# Nanobody substitutions against a Nitrosomonadales cyclic nucleotide-binding protein

The target was a cyclic nucleotide-binding protein from unclassified Nitrosomonadales.

Target sequence: MDLVELFRHQVDLQTVPAGQVLFKEGERGNFMYVLMSGTAEIIIHNRVMETAVAGTIVGEMAIIDDNARSATVVAKSDCKFLPIERERFNFLVQRKPEFALHVMRVMVDRLRRTDAAL

Starting nanobody, numbered sequentially along the chain: QVQLQESGGGLVQPGGSLRLSCSASGSIFSIIKMGWYRQALGKQRELVANIYSSGSTNYIDSVKGRFTISRDNAKNMVYLQMNSLKPEDTAVYFCNAIAWDGDEPFTTYPYWGQGTQVTVSS

The predicted pose of the binder on its target:
């Protein structure tokens, strides 16, 4: 699923300049994000776990289980993020269930990378 | 479709206060975010403040501490409380909403009110 193409007609993206933090591990948050342009790093316990590129989802766990942020996301270049809060997420899933399957695949891939690093 | 109606603009002395109101009607539960933009004569329209349905807010630096955006979900209203007004705040203020259309939450559209004039002069 090409999320950049799917969300190409967004008029309200959040800009995060290079070196700035989108959110920190341990924070409370009501949004997940799609990285629409730029590159970012996903950091857990001071380790870079993933480099995020356009189309990458971040912050999905806080939307799904209503817990604190499990990672820090830092812009490596100037980034534009699409914020998606819980109500919109629920409606996107209702209208396009493949979106939910995509989010689940992202979570499975991240879980498998974490298991492989143990 | 979302329709927006502003009110509360006017003429005020420097240091004074105004409260702008914006009512939303139509497909209101498709609204992701509402906000206020302003356009001074001969300048481009600029963001002033946003509020998401979650209650999260964002302000431009020049209005932080002076302006407060709030919403009343029961009335489908968004407010901009403007305190300590300066001549530089003189502009037409537009209510804005970002919403999706119909059953397609993957595409969003901006909706605009007609604008309300705010004039700050001695």
């Amino acid at each position: 699923m090409d999320l950049v193409e799917l969300f190409r007609h967004q008029v309200d993206l959040q800009t995060v300049p290079a070196g700035q933090v989108l959110f920190k591990e341990g924070e409370r948050g009501n949004f997940m994000y799609v990285l629409m342009s730029g590159t970012a790093e996903i950091i857990i316990h001071n380790r870079v776990m993933e480099t995020a590129v356009a189309g990458t989802i971040v912050g999905e766990m806080a939307i799904i289980d209503d817990n604190a942020r499990s990672a820090t996301v830092v812009a490596k270049s100037d980034c534009k993020f699409l914020p998606i809060e819980r109500e919109r997420f629920n409606f996107l899933v209702q209208r396009k269930p493949e979106f939910a399957l995509h989010v689940m695949r992202v979570m499975v891939d991240r879980l498998r990378r974490t298991d492989a690093a143990l | 479709q979302v329709q927006l109606q502003e009110s509360g603009g006017g003429l005020v002395q420097p240091g004074g206060s105004l409260r702008l109101s914006c009512s939303a009607s139509g497909s209101i539960f498709s609204i992701i975010k509402m906000g206020w933009y302003r356009q001074a004569l001969g300048k481009q329209r600029e963001l002033v403040a946003n509020i998401y349905s979650s209650g999260s807010t964002n302000y431009i630096d020049s209005v932080k501490g002076r302006f407060t955006i709030s919403r009343d979900n029961a009335k489908n209203m968004v407010y901009l409380q403007m305190n300590s007004l300066k001549p530089e705040d003189t502009a037409v203020y537009f209510c804005n909403a970002i919403a999706w259309d119909g059953d397609e939450p993957f595409t969003t559209y901006p909706y605009w009110g007609q604008g309300t004039q705010v004039t700050v002069s001695s």

All structures and outcomes here were computed, and none was tested experimentally.

## The target's Asp12 and its loop

The first round changed the binder's lysine 33 to glutamine. This CDR1 lysine had formed a salt bridge with the target's Asp12. In the prediction, the substitution appeared detrimental to binding. The variant could not be placed reliably on the target, perhaps because neutral glutamine cannot replace the charge pairing.

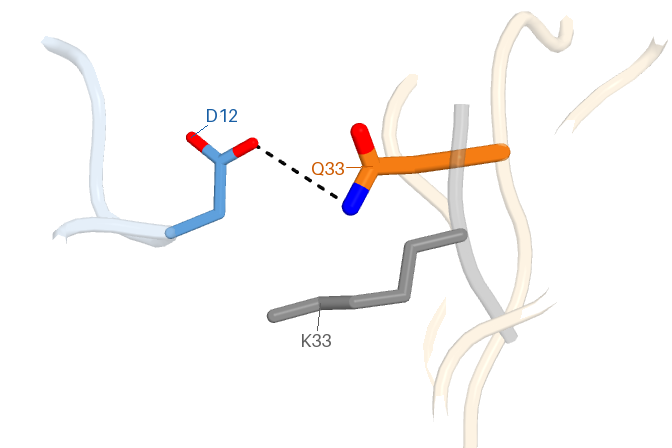
Lysine 33 to glutamine beside the target's Asp12, with the old side chain gray, the new one orange and target residues blue. In every panel, a dashed line is a polar contact in that particular model; only those that persist from model to model count as bonds in the text.

Round two changed serine 56 to threonine and threonine 108 to asparagine. Ser56, in CDR2, had grazed the target's Phe31, while Thr108, in CDR3, hydrogen-bonded to its Gln10 and, backbone to backbone, to its His9. Should both be made, the prediction ran, recognition of the target would deteriorate. No dependable binding arrangement emerged, and neither substitution could be singled out.

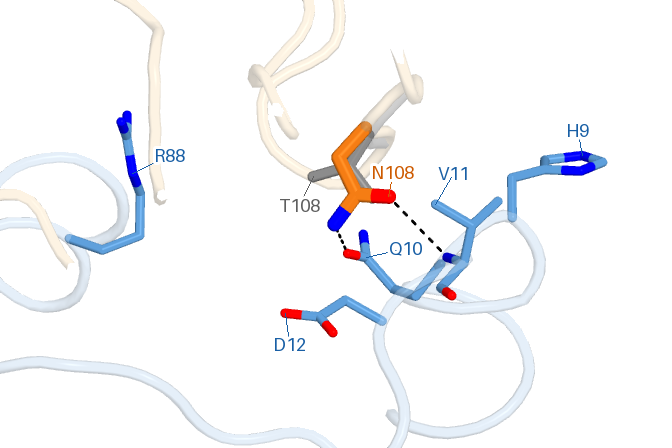
Threonine 108 to asparagine, with the target's His9 to Asp12 and Arg88.

## CDR3 and the target's helices

Next came proline 105 to lysine and phenylalanine 106 to glycine. Pro105 had rested against the target's Phe91, Leu92 and Arg95, and Phe106 against its Leu6, Phe7, Leu92 and Lys96. With these substitutions, the modelled binder gripped the target worse. Its position became uncertain, plausibly because two rings had been removed from a largely hydrophobic patch.

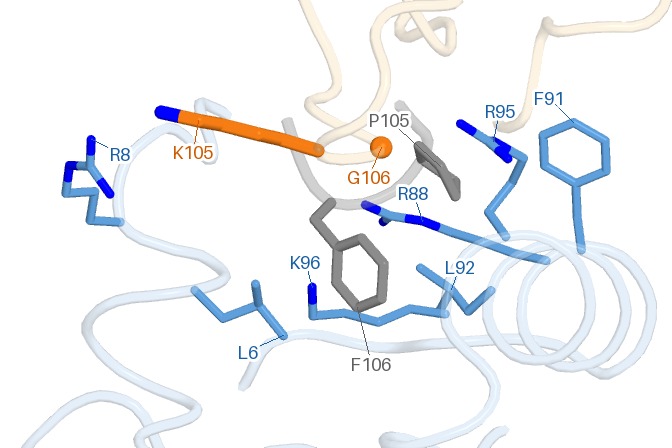
Proline 105 to lysine and phenylalanine 106 to glycine, overlaid on the earlier pose near the target's Leu6, Phe91, Leu92 and Arg95.

Round four assessed tryptophan 100 to phenylalanine, at a position lying against the target's Arg88 and Phe91. The binder was predicted to outperform the starting design and became the current lead. Phe100 kept both partners, so the contacts did not explain the gain, though the smaller ring may have fitted more comfortably.

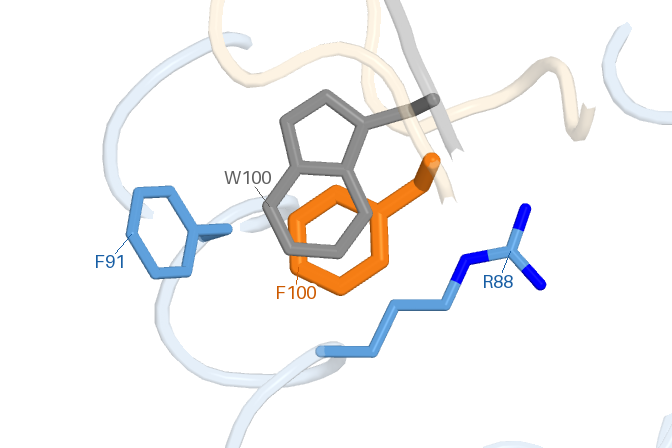
Tryptophan 100 to phenylalanine beside the target's Arg88 and Phe91.

Round five combined proline 105 to methionine with threonine 108 to valine. Besides its side-chain contacts, Pro105 had made a backbone hydrogen bond to the target's Arg88. Thr108 now bonded to the target's Val11 backbone as well as His9 and Gln10. The predicted affinity trailed that of the current lead by a wide margin. No trustworthy complex was obtained; losing either proline's rigidity or threonine's hydroxyl could have been responsible.

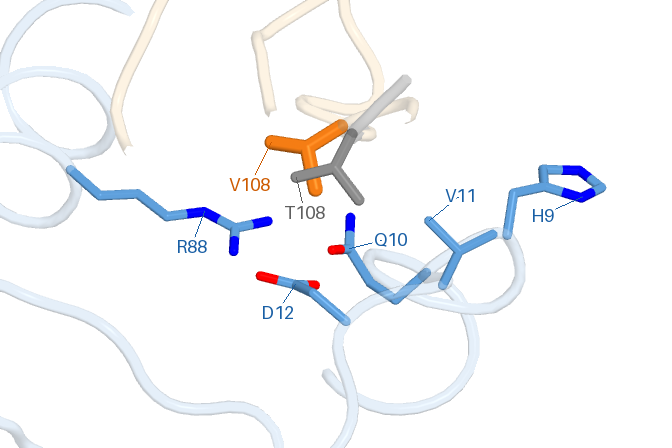
Threonine 108 to valine, with the target's His9 to Asp12 and Arg88.

## Around the target's His9 and Glu85

Round six changed threonine 107 to serine and threonine 108 to proline. Both threonines had contacted the target's His9. According to the prediction, this variant bound much worse than the current lead. Its placement was unreliable. Proline lacks a backbone NH and restricts the chain, which may have disrupted the pairing with His9.

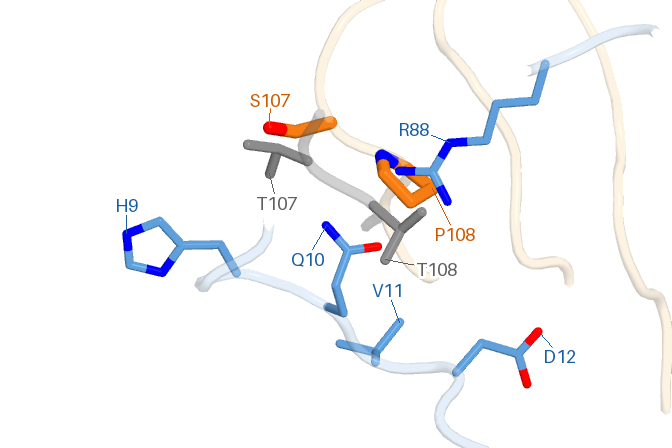
Threonine 107 to serine and threonine 108 to proline, overlaid on the earlier pose beside the target's His9 to Asp12.

Threonine 108 to aspartate then altered the same hydrogen-bonding position on its own. The substitution appeared inconsequential for predicted binding and was not kept. Asp108 retained the backbone bond to the target's His9, leaned on Gln10 and Val11, and hydrogen-bonded to the backbone of Val11 and Asp12. Its carboxylate apparently made a fair replacement for the hydroxyl.

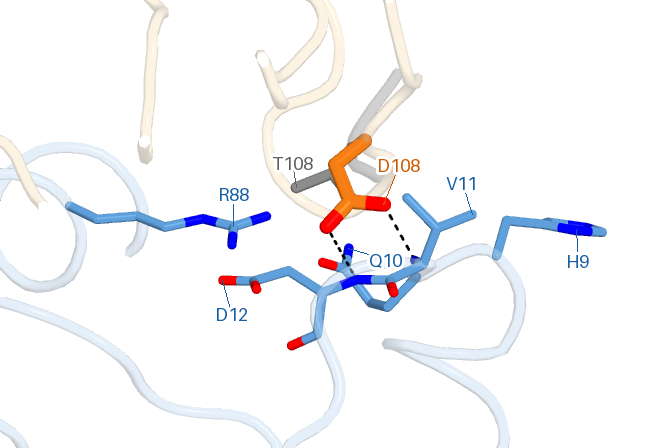
Threonine 108 to aspartate, with the target's His9 to Asp12 and Arg88.

Round eight paired isoleucine 32 to valine with threonine 107 to proline. Ile32 had brushed the target's Asp12 and Arg88, and Thr107 lay against its His9. Were both made, recognition was expected to deteriorate sharply. The binder found no convincing position. Proline may have distorted CDR3, although the shorter side chain at 32 could also have contributed.

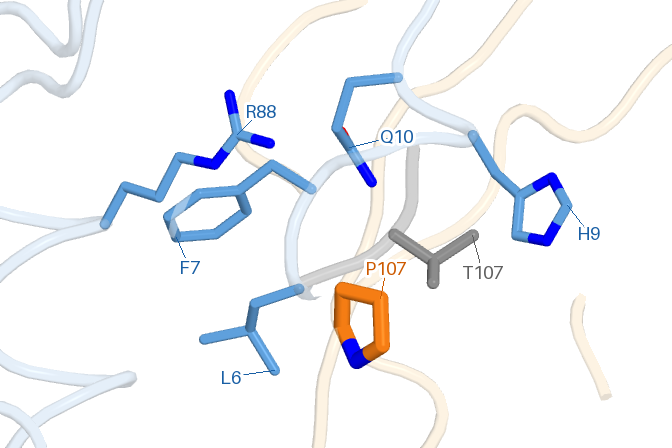
Threonine 107 to proline, with the target's Leu6, Phe7, His9, Gln10 and Arg88.

Round nine changed serine 53 to arginine and threonine 107 to serine. Ser53 had hydrogen-bonded to the target's Glu85, while Thr107 met its His9. With this pair, the modelled binder gripped the target better, and it became the current lead. Arg53 lay against Glu85, and Ser107 lightly touched the target's His9, Gln10 and Arg88. A positive charge may have suited the acidic surroundings of Glu85, but no salt bridge appeared and the credit could not be divided.

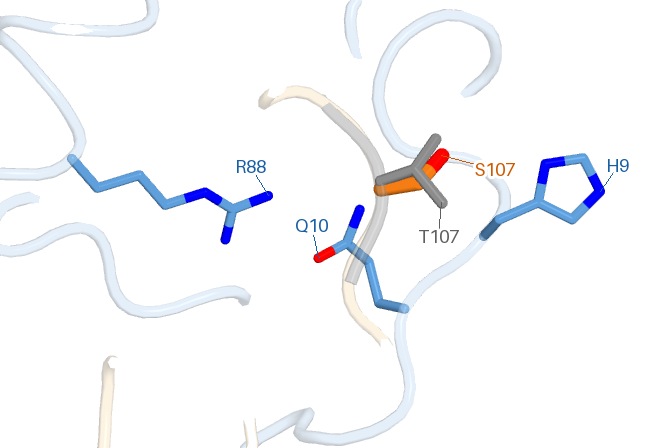
Threonine 107 to serine beside the target's His9, Gln10 and Arg88.

Round ten assessed threonine 108 to valine alone, where the threonine still bonded to the target's His9, Gln10 and Val11. The binder was predicted to underperform the current lead badly, and it could not be positioned with confidence. Valine has nearly threonine's shape, with a methyl replacing the hydroxyl, so the missing side-chain hydrogen bonds were the likely cause.

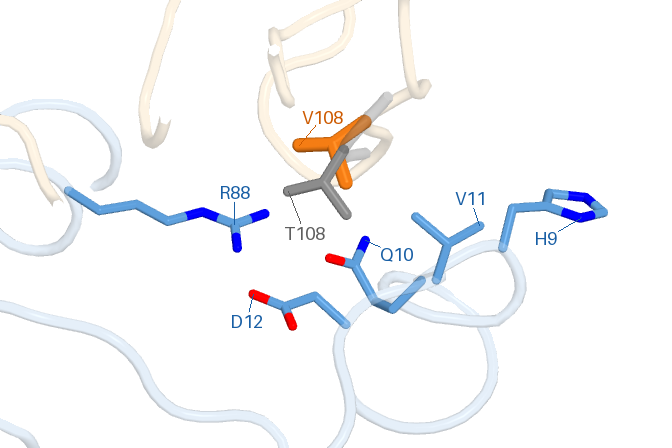
Threonine 108 to valine against the target's His9, Gln10, Val11 and Asp12.

## CDR3 positions 106 to 109

Round eleven changed arginine 53 to glutamate and phenylalanine 106 to tryptophan. Arg53 had adjoined the target's Glu85, and Phe106 sat among its Leu6, Phe7, Leu92 and Lys96. The computed affinity fell far short of the current lead's. The arrangement of the complex was left in doubt. Repulsion from Glu85 and crowding by the larger ring were both plausible reasons.

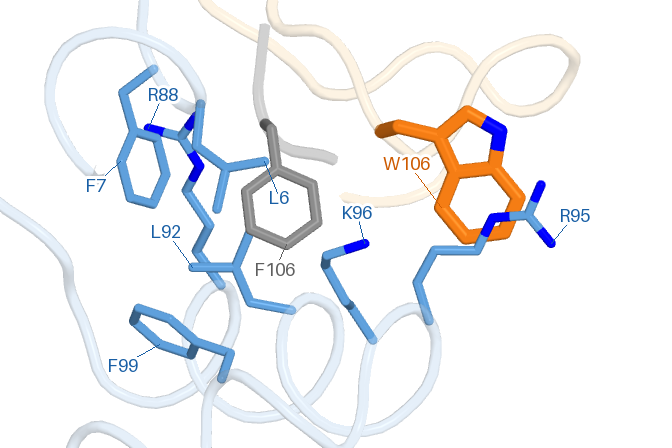
Phenylalanine 106 to tryptophan, overlaid on the earlier pose among the target's Leu6, Phe7, Leu92 and Lys96.

Phenylalanine 106 to methionine followed, a single substitution in that same pocket. According to the prediction, the variant bound much worse than the current lead. No reliable complex emerged. Methionine is hydrophobic too, so the pocket probably favored the flat, rigid shape of a phenyl ring.

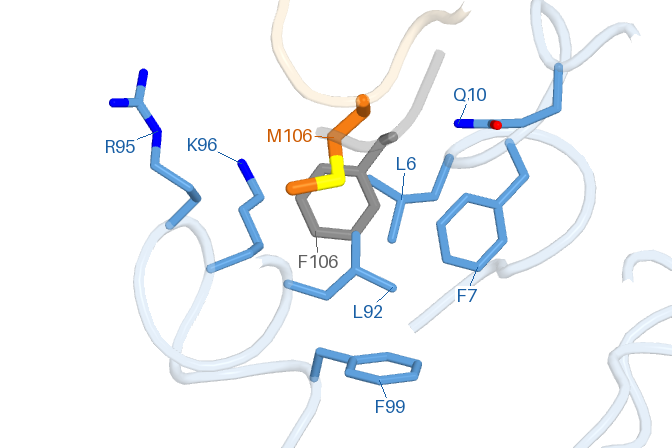
Phenylalanine 106 to methionine among the target's Leu6, Phe7, Leu92 and Lys96.

Round thirteen changed tyrosine 109 to asparagine. The tyrosine had only skimmed the target's Val11. The substitution appeared strongly detrimental to predicted binding. Asn109 made no lasting contact with the target. Although some contacts formed elsewhere, the binder's Ile98 lost the target's Val11 and Asp12, and its Phe29 lost the target's Phe91. Tyr109 may therefore have supported the shape of the binding loops.

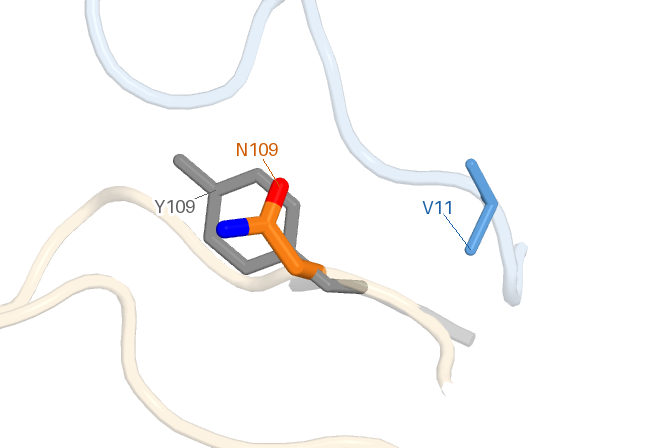
Tyrosine 109 to asparagine near the target's Val11.

Round fourteen changed threonine 108 to phenylalanine, within the hydrogen-bond network to the target's His9, Gln10 and Val11. Should this be made, the prediction indicated, recognition would deteriorate greatly. The variant had no well-defined position. A bulky ring without hydrogen-bonding groups probably suited this polar site poorly.

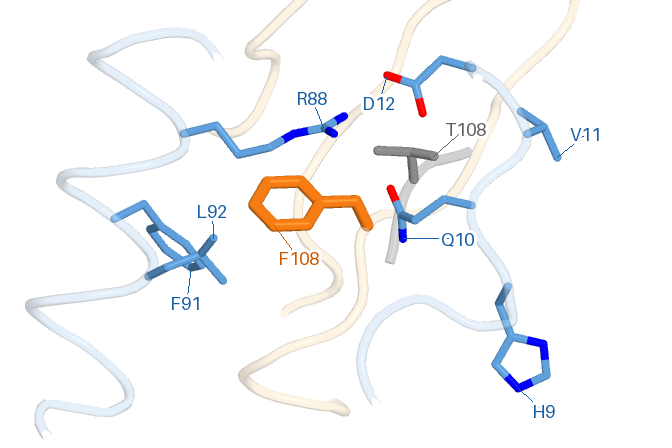
Threonine 108 to phenylalanine, with the target's His9 to Asp12, Arg88, Phe91 and Leu92.

## Around the target's Phe31, Arg88 and Arg95

Round fifteen combined serine 56 to threonine with threonine 108 to aspartate. Ser56 had been at the fringe of the target's Phe31, and Thr108 bonded to its His9, Gln10 and Val11. With both substitutions, the modelled binder gripped the target better and became the current lead. Thr56 settled against Phe31, while Asp108 kept the bonds to His9 and Val11 and added a salt bridge to the target's Arg88. Either new contact might have helped. Aspartate alone had made little difference in an earlier lead, so its value may have depended on the other substitutions.

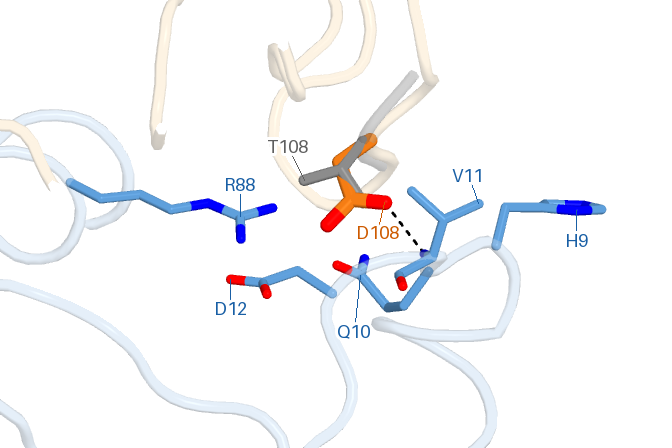
Threonine 108 to aspartate beside the target's His9 to Asp12 and Arg88.

Round sixteen assessed aspartate 103 to tyrosine with phenylalanine 106 to isoleucine. Asp103 had brushed the target's Arg95, and Phe106 touched its Leu6, Phe7, Leu92, Lys96 and Phe99. The binder was predicted to underperform the current lead by a large margin. Tyr103 still only brushed Arg95, while Ile106 kept Leu6 and Phe7 but lost the rest of the pocket. The binder's Asp108 also lost its backbone bond to the target's His9. An underfilled pocket was the likelier cause, though it was not isolated.

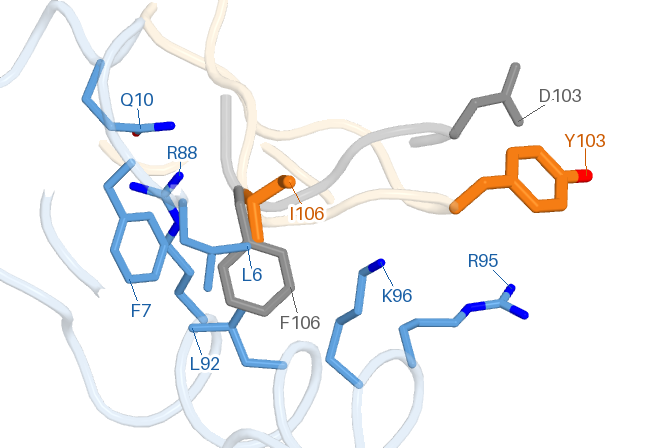
Aspartate 103 to tyrosine and phenylalanine 106 to isoleucine, with the target's Leu6, Phe7, Leu92, Arg95 and Lys96.

Round seventeen changed isoleucine 32 to leucine and tyrosine 109 to glutamate. Ile32 had leaned on the target's Arg88, and Tyr109 grazed its Val11. The predicted affinity lagged far behind the current lead's. Leu32 still met Arg88, whereas Glu109 held no steady contact with the target. This fitted a supporting role for Tyr109, without ruling out an effect of the leucine.

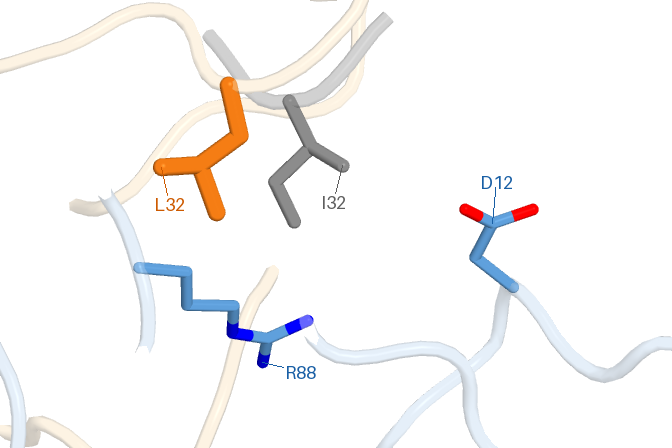
Isoleucine 32 to leucine near the target's Asp12 and Arg88.

Round eighteen changed glycine 102 to isoleucine. The glycine's backbone had hydrogen-bonded to the target's Arg95. According to the prediction, the variant bound better than the current lead and replaced it. Ile102 gave up that bond and lay against the target's Phe91, probably adding hydrophobic contact where glycine had no side chain to offer.

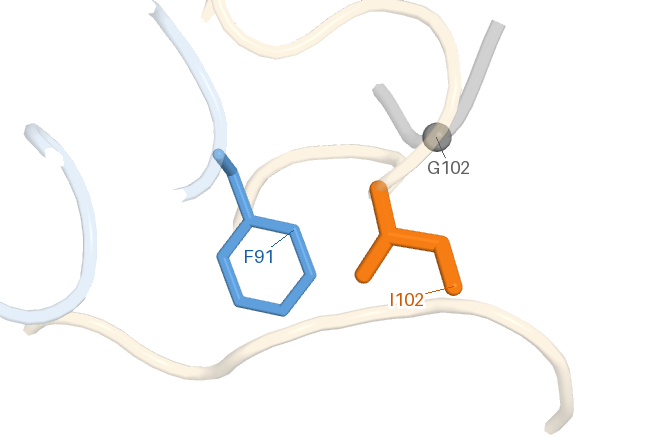
Glycine 102 to isoleucine beside the target's Phe91.

## The whole interface

That variant was the best overall, predicted to bind far better than the starting nanobody, with a confidently modelled interface. It carried Arg53, Thr56, Phe100, Ile102, Ser107 and Asp108.

Final sequence: QVQLQESGGGLVQPGGSLRLSCSASGSIFSIIKMGWYRQALGKQRELVANIYRSGTTNYIDSVKGRFTISRDNAKNMVYLQMNSLKPEDTAVYFCNAIAFDIDEPFSDYPYWGQGTQVTVSS

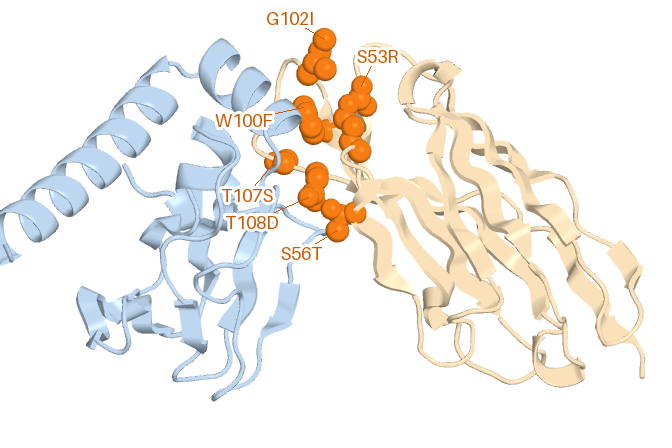
The final complex, with the target pale blue, the binder pale orange and side chains that differ from the start as orange spheres.

The predictions favored a hydrophobic CDR3 against the target's helices. The binder's Phe106 filled the pocket around the target's Leu6, Phe7 and Leu92, while its Phe100, Ile102 and Pro105 covered the target's Phe91. Phenylalanine did better than tryptophan at 100, and every variant that replaced Pro105 or Phe106 fared worse.

Along the target's His9 to Asp12 loop, the predictions favored polar partners: lysine at binder position 33, serine or threonine at 107, and threonine or aspartate at 108. Polarity alone was no guarantee, since the Asn108 variant lost ground. In CDR2, the favored combination kept Tyr52 against the target's Asp12 and Phe31, with Thr56 also on Phe31 and Arg53 near its acidic Glu85 and Glu87.

The predictions argued against neutralizing the binder's Lys33, placing a hydrophobic side chain at 108, or trading Tyr109 for a smaller polar residue, however slight its contact with the target. Proline at 107 or 108 and glutamate at 53 also looked best avoided, though each was tried only alongside another substitution.